# Nanobody substitutions at a helix-and-loop site on a DUF6197 protein

The site on this DUF6197 family protein from Actinomycetes posed a problem of mixed chemistry. Methionine, proline and aromatic side chains lay beside aspartates and arginines, so a binder had to cover nonpolar surface without burying charges away from both water and a partner.

Target sequence: MSADITVAGVQLVGEVEAWLAAQAPSGRPVALSPLARGRVADRAGQIAAVAAVDVLRVLAETTSVLIDRGWVRGAYSRPEGLCLSGALEHVGRALEPTWGYQRAYDARRAAELAVEVVLAAHGHMPYIPMWNDDLRRTSAEVLAVLAVAQQVAVRIGASR

Starting nanobody (VHH, 123 residues): EVQLLESGGGLVQPGGSLRLSCAASGFIFSDDLMSWVRQAPGKGPEWVSGIGVRGGRTYYADSVKGRFTISRDNSKNTLYLQMNSLRAEDTAVYYCARYSSSDSWGDDPFPYRGQGTLVTVSS

In silico complex, binder last:
């Protein structure tokens, strides 16, 4: 990874902390834990290596797939819907005929990492299938995470 | 009161195996996602593996895929980690952790963890 990606990672951690502080319902400052800061920094560098427009395309289409097909826990795919990881994979595979394997793979991987940044910033472990399968998880939360992940991709793209 | 008690750690040679156990009480074990987290000397905590509600899907960090296997026995309120092909970098205190989605505001993502059990991988 280049030195620019490392700098982008440090800048992103600060921006995520400021954004979370502005969102805090109690009005008190909210800072990322040391673990969350490390996870955000690591992922920011990897996301920066992929064109933001490609990452945004995957995230937006994943949102559409979940709205159209439905969301589920406990499996990649069921008749009534897809889990978040299943939807990301579905979109990546759907883009392969047009984008080629490598571009579609890289964009899907970067979209996954952007979702993981959002999860880490909220104090969750950044492993999408485990987060998806919590009994308390709702489809509204999944769609909200995808929306914030699009903002992460925009911010990283703008910092380049 | 949530209680988690890890056991099964010890000294093992590289390439060896260990099986960790975690006895759980004070919550409905089968309804919660469970995980193993480790902390190497001088480092921050690292998530290792997780297992879904009622023994559903299993999840692994890239560093342990193919070597470690998580399982649970809901009738005994017990979580397990089978660790094979151990390496020096696996040396750490291993914690059993209950996932909590209510900790969305920047604190320790594993607030419900036990005292830990030490695994040392050394020649």
């Amino acid at each position: 990874m280049s030195a620019d990606i490392t700098v982008a990672g440090v800048q992103l951690v600060g921006e995520v902390e400021a954004w979370l502080a502005a969102q805090a319902p109690s009005g008190r400052p909210v800072a990322l834990s040391p673990l969350a800061r490390g996870r955000v920094a690591d992922r920011a560098g990897q996301i920066a290596a992929v064109a933001a427009v490609d990452v945004l395309r995957v995230l937006a289409e994943t949102t559409s797939v979940l709205i159209d097909r439905g969301w589920v826990r406990g499996a990649y795919s069921r008749p009534e819907g897809l889990c978040l990881s299943g939807a990301l994979e579905h979109v990546g595979r759907a883009l392969e005929p047009t984008w080629g394997y490598q571009r579609a793979y890289d964009a899907r991987r970067a979209a996954e990492l952007a979702v993981e940044v959002v999860l880490a910033a909220h104090g969750h472990m950044p492993y999408i299938p485990m987060w998806n399968d919590d009994l308390r998880r709702t489809s509204a939360e999944v769609l909200a995470v995808l929306a914030v992940a699009q903002q992460v991709a925009v911010r990283i793209g703008a910092s380049r | 009161e949530v209680q988690l008690l890890e056991s099964g750690g010890g000294l093992v040679q590289p390439g060896g195996s260990l099986r960790l156990s975690c006895a759980a009480s004070g919550f409905i074990f089968s309804d919660d996602l469970m995980s193993w987290v480790r902390q190497a000397p001088g480092k921050g905590p690292e998530w290792v593996s997780g297992i879904g509600v009622r023994g559903g899907r299993t999840y692994y960090a890239d560093s342990v895929k193919g070597r470690f296997t998580i399982s649970r026995d809901n009738s005994k309120n017990t979580l397990y980690l089978q660790m094979n092909s151990l390496r020096a970098e696996d040396t750490a205190v291993y914690y059993c952790a209950r996932y909590s989605s209510s900790d969305s505001w920047g604190d320790d993502p594993f607030p419900y963890r036990g005292q830990g059990t030490l695994v040392t991988v050394s020649s």

All structures and binding outcomes here were computed, and none was measured. Residues are numbered sequentially along each chain rather than by an antibody convention.

In the starting model, the binder's Leu33, Trp47, Tyr59 and Tyr99 surrounded target Met130, while binder Arg57 reached target Asp133. Each round applied substitutions to the parent, meaning the best nanobody up to that point.

## Round 1: Arg57Leu and Trp105Gln

Binder Arg57, in CDR2, lay against target Gly74 and Ala75 and formed a salt bridge with Asp133. Binder Trp105, in CDR3, rested on target Val30. For the Arg57Leu/Trp105Gln variant, we expected weaker binding than the parent's. It could not be placed reliably on the target. Leucine cannot form a salt bridge and glutamine offers less nonpolar surface than tryptophan, so either may have contributed.

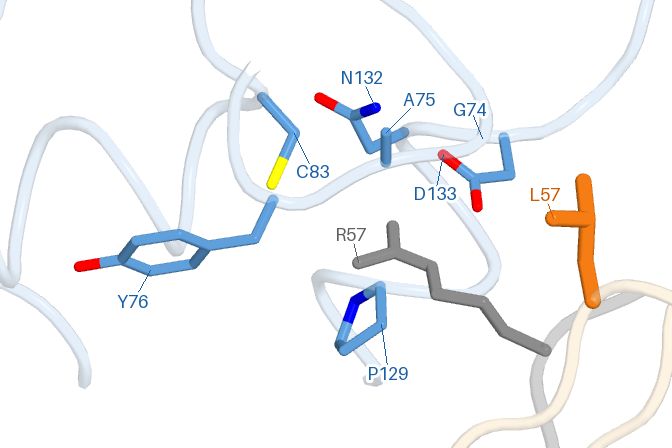
Arg57Leu near target Gly74, Ala75 and Asp133, with the old side chain gray, the new one orange and target residues blue. Each close-up shows one of several predicted models, with close polar atoms joined by dashes; the text follows the consensus of the predictions, so the two can differ.

## Round 2: Asp31Phe and Trp105Phe

Phenylalanine replaced binder Asp31, a CDR1 residue that grazed target Leu135, and binder Trp105, the partner of target Val30. This variant's computed binding was weaker than the parent's. Its position was uncertain, leaving unexplained why aromatic rings near nonpolar partners did not help.

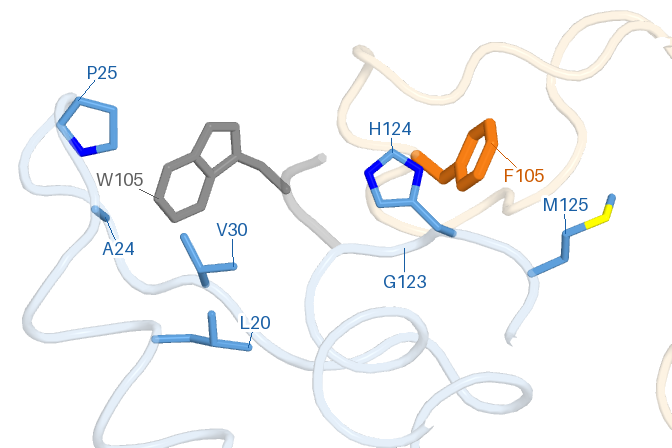
Trp105Phe overlaid on the parent's pose, near target Val30, His124 and Met125.

## Round 3: Tyr59Arg and Ser104Phe

Binder Tyr59, in CDR2, covered target Pro129 and Met130 and hydrogen-bonded to Asp133. Binder Ser104, in CDR3, brushed target His122 and Gly123. Tyr59Arg with Ser104Phe led to a predicted affinity loss. No dependable pose emerged. A flexible, charged arginine may have been a poor replacement for the flat ring, although the added phenylalanine could also have interfered.

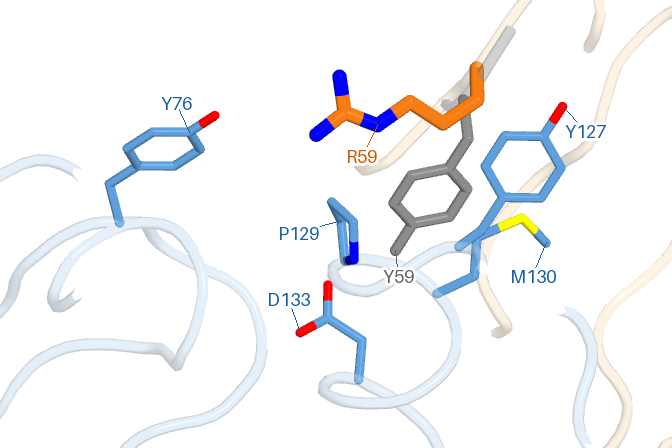
Tyr59Arg beside target Pro129, Met130 and Asp133.

## Round 4: Gly50Tyr and Arg57Lys

Binder Gly50, in CDR2, lightly touched target Met130, and binder Arg57 paired with target Asp133. We evaluated Gly50Tyr with Arg57Lys, and this nanobody was predicted to bind more weakly, so the starting design remained the parent. The complex was poorly defined. Tyrosine may have lacked room, or lysine may have missed arginine's hydrogen-bonding geometry despite keeping its charge.

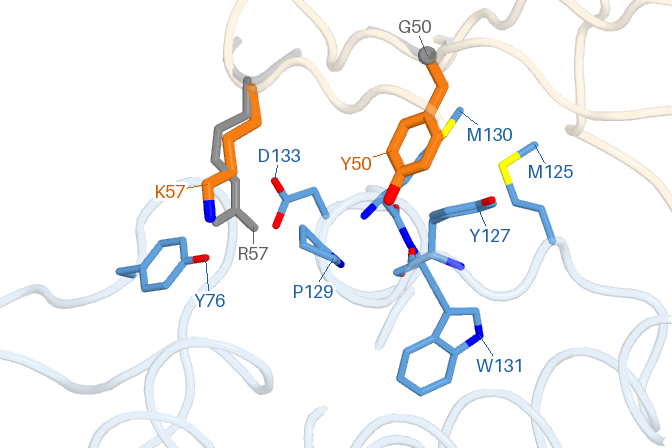
Gly50Tyr and Arg57Lys overlaid on the parent's pose, near target Met130 and Asp133.

## Round 5: Ser101Asp and Ser102Arg

In CDR3, binder Ser101 skimmed target His124, Asp134, Arg136 and Arg137, while binder Ser102 had no consistent contact. For the Ser101Asp/Ser102Arg variant, we expected stronger binding than the parent's, and both substitutions were carried forward.

Binder Asp101 made only glancing contact with target Gly123, His124 and Arg136. Binder Arg102 found no steady partner, and Trp105 lost its contact with target Val30. These contacts did not explain the gain. Attraction between the aspartate and the target's arginines was one possibility, and a reshaped CDR3 was another.

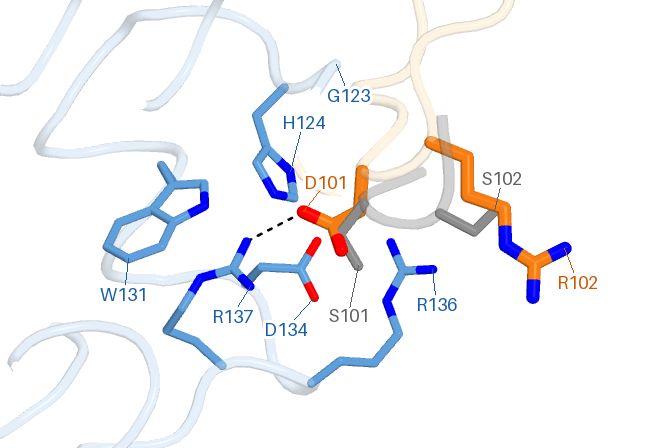
Ser101Asp and Ser102Arg with target His124, Asp134, Arg136 and Arg137.

## Round 6: Arg57Lys and Asp101Lys

Lysine replaced binder Arg57, still paired with target Asp133, and the new Asp101, which lay near target Arg136. This variant's computed binding was far weaker than the parent's. No trustworthy contacts could be assigned. Reversing a charge near the target's arginines may have caused repulsion, on top of any disturbance to the salt bridge.

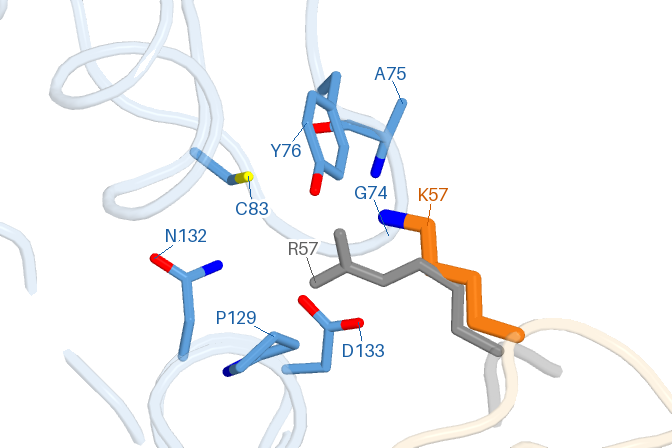
Arg57Lys near target Gly74, Ala75 and Asp133.

## Round 7: Arg57Glu and Tyr99Ile

Binder Arg57 faced target Asp133, and binder Tyr99, in CDR3, nestled against target Met125, Met130 and Trp131. Arg57Glu with Tyr99Ile led to a large predicted affinity loss. The pose was unresolved. Glutamate would have set one negative charge against another, and isoleucine probably could not cover the surface that the ring had.

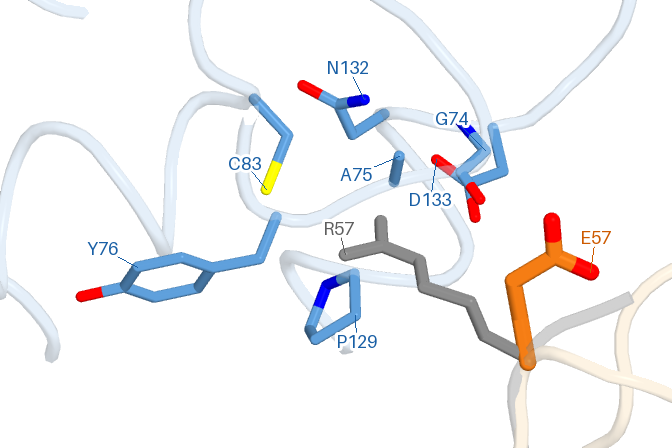
Arg57Glu overlaid on the parent's pose, near target Ala75 and Asp133.

## Round 8: Tyr59Asp and Tyr99Trp

Both binder tyrosines touched target Met130, and Tyr59 also hydrogen-bonded to target Asp133. We evaluated Tyr59Asp with Tyr99Trp, and this nanobody was predicted to bind far more weakly than the parent. It had no convincing placement. Aspartate plausibly sacrificed packing and repelled target Asp133, while tryptophan may have been too large for its position.

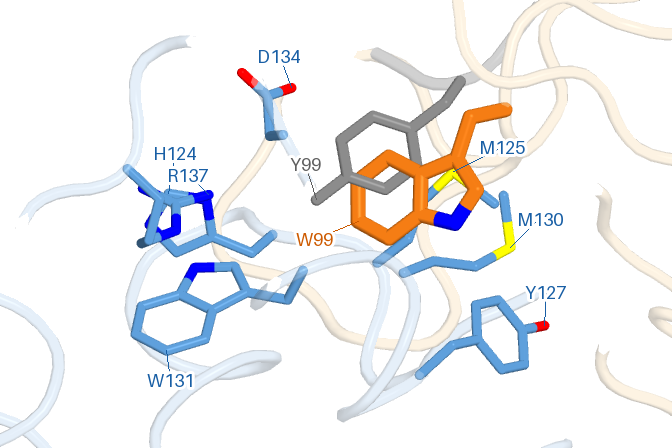
Tyr99Trp overlaid on the parent's pose, near target Met125, Met130 and Trp131.

## Round 9: Leu33Phe and Arg57Pro

Binder Leu33, in CDR1, sat against target Met130, Asp133 and Asp134, and binder Arg57 supplied the salt bridge. For the Leu33Phe/Arg57Pro variant, we expected much weaker binding than the parent's. Its contacts were indeterminate. Proline removed the charge and may have distorted CDR2, and phenylalanine may have crowded the interface.

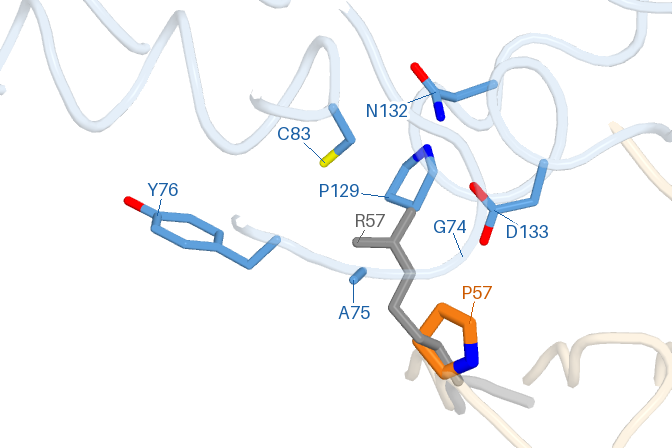
Arg57Pro overlaid on the parent's pose, near target Gly74, Ala75 and Asp133.

## Round 10: Asp101Ser and Trp105Gly

Binder Asp101, loosely touching target Gly123, His124 and Arg136, reverted to serine. Binder Trp105, now without a steady target partner, became glycine. This variant's computed binding was far weaker than the parent's, and its pose was unreliable. The sparse parent contacts did not account for so large a drop. The negative charge may have mattered, or tryptophan may have supported the loop's shape.

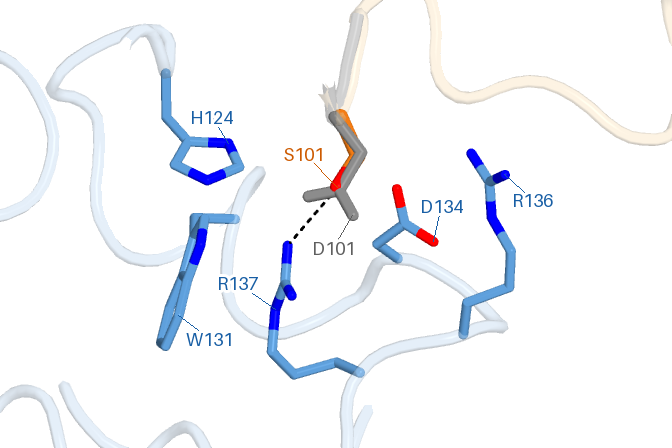
Asp101Ser near target His124, Arg136 and Arg137.

## Round 11: Asp31Ile and Arg57Lys

Binder Asp31 just reached target Leu135, and binder Arg57 met target Gly74, Ala75 and Asp133. Asp31Ile with Arg57Lys led to a large predicted affinity loss. No clear binding mode appeared. Lysine had now fared poorly alongside three different substitutions, suggesting that positive charge alone could not replace arginine's broad, flat guanidinium group.

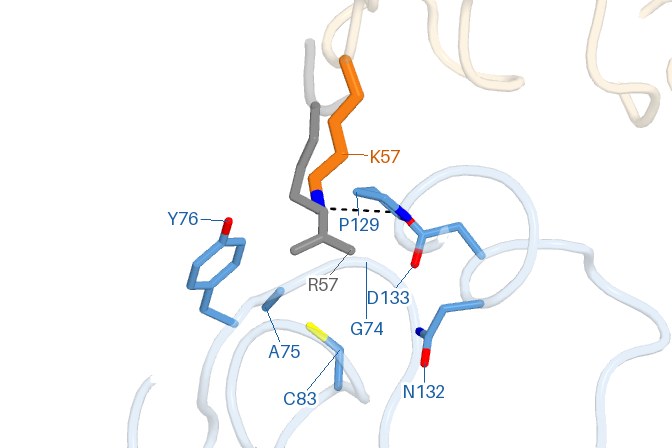
Arg57Lys with target Gly74, Ala75, Tyr76 and Asp133.

## Round 12: Asp101Tyr and Trp105Leu

Binder Asp101 bordered target His124 and Arg136, while binder Trp105 lacked a stable contact. We evaluated Asp101Tyr with Trp105Leu, and this nanobody was predicted to bind far more weakly than the parent. Its orientation was uncertain. As in round 10, the lost charge and an altered CDR3 were both possible causes.

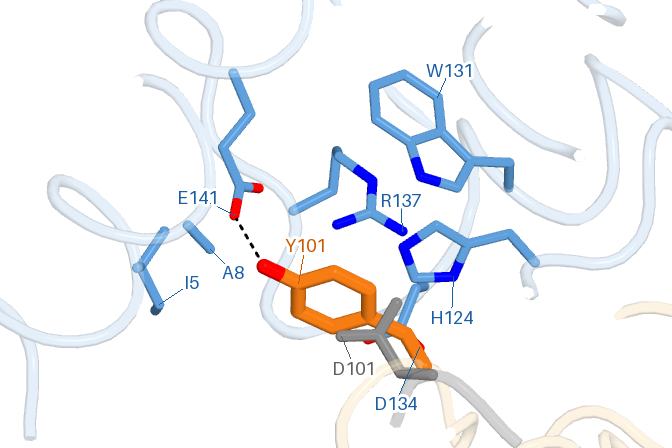
Asp101Tyr near target His124, Trp131, Asp134 and Arg137.

## Round 13: Ser35Gly and Arg57Gly

Binder Ser35, in CDR1, made slight contact with target Met125 and Met130, and binder Arg57 bridged to target Asp133. For the double-glycine variant, we expected much weaker binding than the parent's. The model did not settle on a pose. Removing the arginine side chain probably cost both packing and charge pairing, and either glycine could have loosened the backbone.

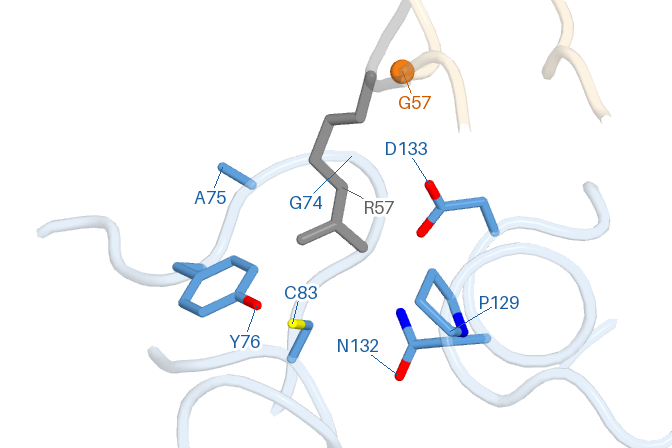
Arg57Gly near target Gly74, Ala75 and Asp133.

## Round 14: Arg57His and Asp101Ala

Histidine replaced binder Arg57 opposite target Asp133, and alanine replaced binder Asp101 near target Arg136. This variant's computed binding was far weaker than the parent's. New contacts could not be read reliably. Histidine is shorter than arginine and mostly uncharged at neutral pH, so the pair may have removed favorable electrostatics at both positions.

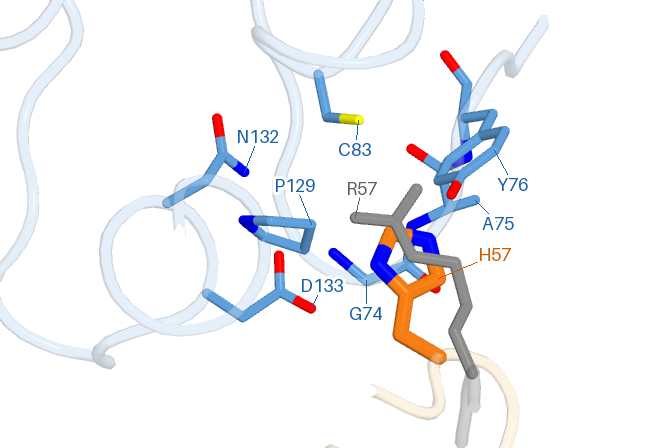
Arg57His near target Ala75, Asn132 and Asp133.

## Round 15: Tyr59His and Tyr99His

Binder Tyr59 contacted target Pro129, Met130 and Asp133, and binder Tyr99 contacted target Met125, Met130 and Trp131. Changing both to histidine led to a predicted affinity loss, though a smaller one than in the preceding round.

Binder His59 lay against target Tyr127, Pro129 and Met130 but lacked the hydrogen bond to Asp133. Binder His99 kept the methionines and lost target Trp131, and framework Trp47 no longer met target Met130. The smaller, more polar rings apparently preserved the arrangement while covering the nonpolar patch less well.

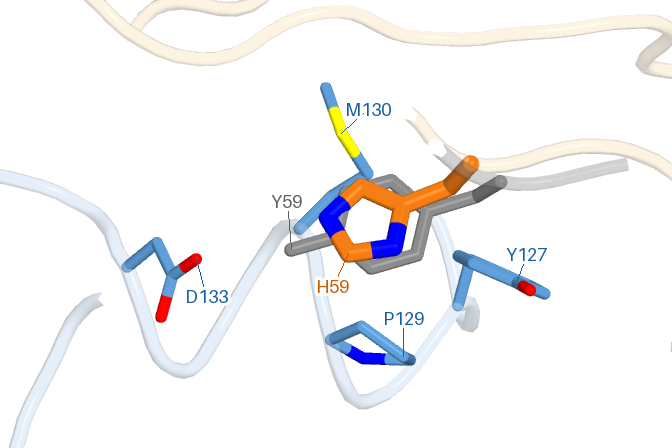
Tyr59His beside target Tyr127, Pro129, Met130 and Asp133.

## Round 16: Ser35Trp and Asp101Tyr

Binder Ser35 grazed target Met125 and Met130, and binder Asp101 brushed target Gly123, His124 and Arg136. We evaluated Ser35Trp with Asp101Tyr, and this nanobody was predicted to bind far more weakly than the parent. No credible pose resulted. Tryptophan may have overfilled the space beside the methionines, although Asp101Tyr had also accompanied a large loss in round 12.

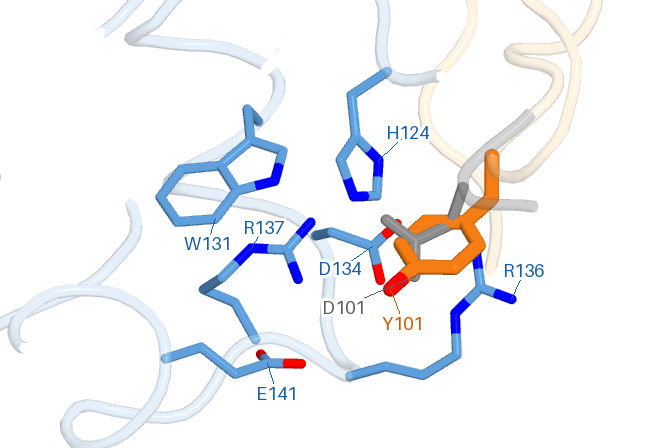
Asp101Tyr with target Asp134, Arg136, Arg137 and Glu141.

## Round 17: Ser35Phe and Asp103Arg

Binder Ser35 bordered the same target methionines, and binder Asp103, in CDR3, lightly touched target His124. For the Ser35Phe/Asp103Arg variant, we expected much weaker binding than the parent's, so the round 5 design was kept. The variant's placement was uncertain. Crowding at position 35 was again plausible, but the charge reversal could also have contributed.

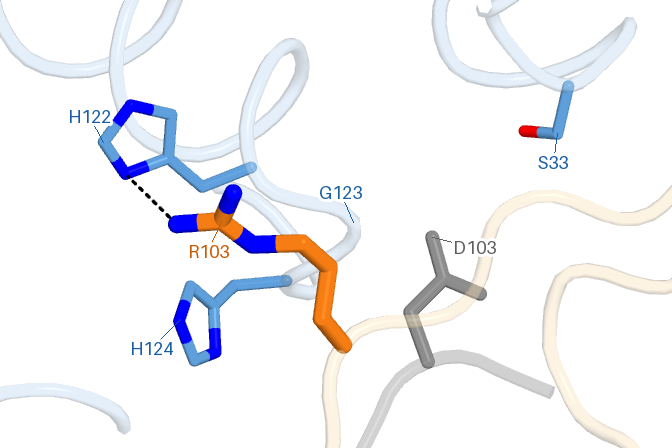
Asp103Arg near target Ser33, His122, Gly123 and His124.

## Round 18: Tyr59Trp and Asp103Thr

Tryptophan replaced binder Tyr59, which covered target Pro129 and Met130 and hydrogen-bonded to Asp133. Threonine replaced binder Asp103, at the edge of target His124. This variant's computed binding was far stronger than the parent's, and both substitutions were kept.

Binder Trp59 spread across target Tyr127, Pro129, Met130 and Asp133 without the former hydrogen bond, while binder Thr103 had no steady contact. The broader indole ring may have more than repaid the lost bond through packing. Removing a charge from CDR3 might also have helped, and the two effects were not separated.

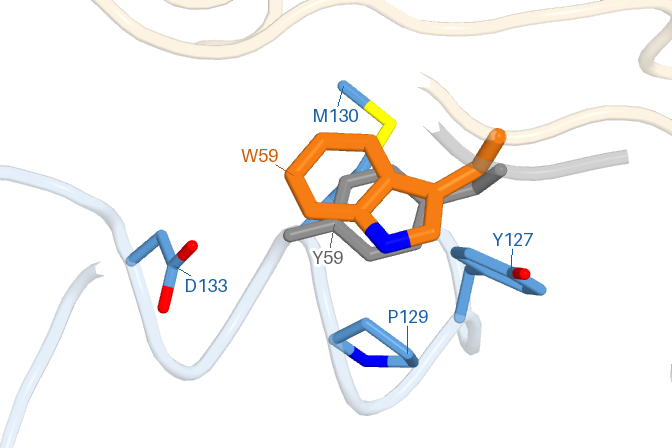
Tyr59Trp beside target Tyr127, Pro129, Met130 and Asp133.

## The resulting nanobody: Tyr59Trp, Ser101Asp, Ser102Arg and Asp103Thr

The round 18 variant was the best overall, with predicted binding far stronger than the starting design's.

Final sequence: EVQLLESGGGLVQPGGSLRLSCAASGFIFSDDLMSWVRQAPGKGPEWVSGIGVRGGRTWYADSVKGRFTISRDNSKNTLYLQMNSLRAEDTAVYYCARYSDRTSWGDDPFPYRGQGTLVTVSS

Its interface was modelled with moderate confidence. Binder Asp101 now formed a salt bridge with target Arg137, although it also sat close to the like charge of target Asp134.

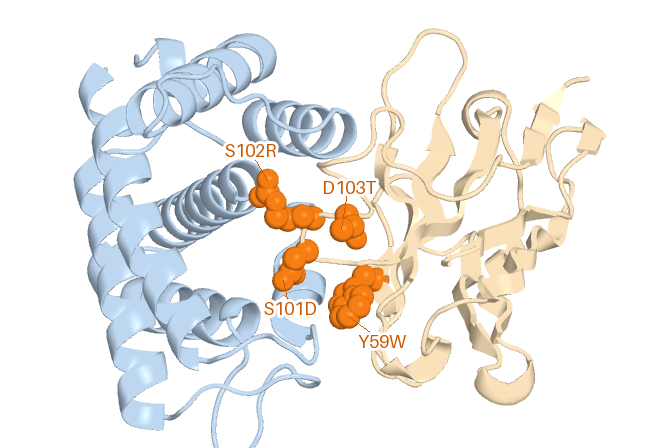
The final complex, with the target pale blue, the binder pale orange and side chains that differ from the start as orange spheres.

## What this target wanted from a binder

The predictions favored broad nonpolar coverage of target Met125, Tyr127, Pro129, Met130 and Trp131, supplied by binder Leu33 and the large aromatic rings of Trp47, Trp59 and Tyr99. At the margins, binder Asp31 and Val53 met target Leu135, and framework Val37 and Pro45 met target Leu35.

They also favored complementary charges around that patch, with binder Arg57 opposite target Asp133 and binder Asp101 near the target's arginines. Every variant that replaced either residue lost predicted affinity, even when lysine stood in for arginine.

On the binder, the predictions argued against bulky rings at positions 35 and 50, charged or smaller side chains at 59, and isoleucine, histidine or tryptophan at 99. Replacing Trp105 also always accompanied a loss, even after its target contact had gone. Because all substitutions were made in pairs, each of these single-position preferences remained an inference.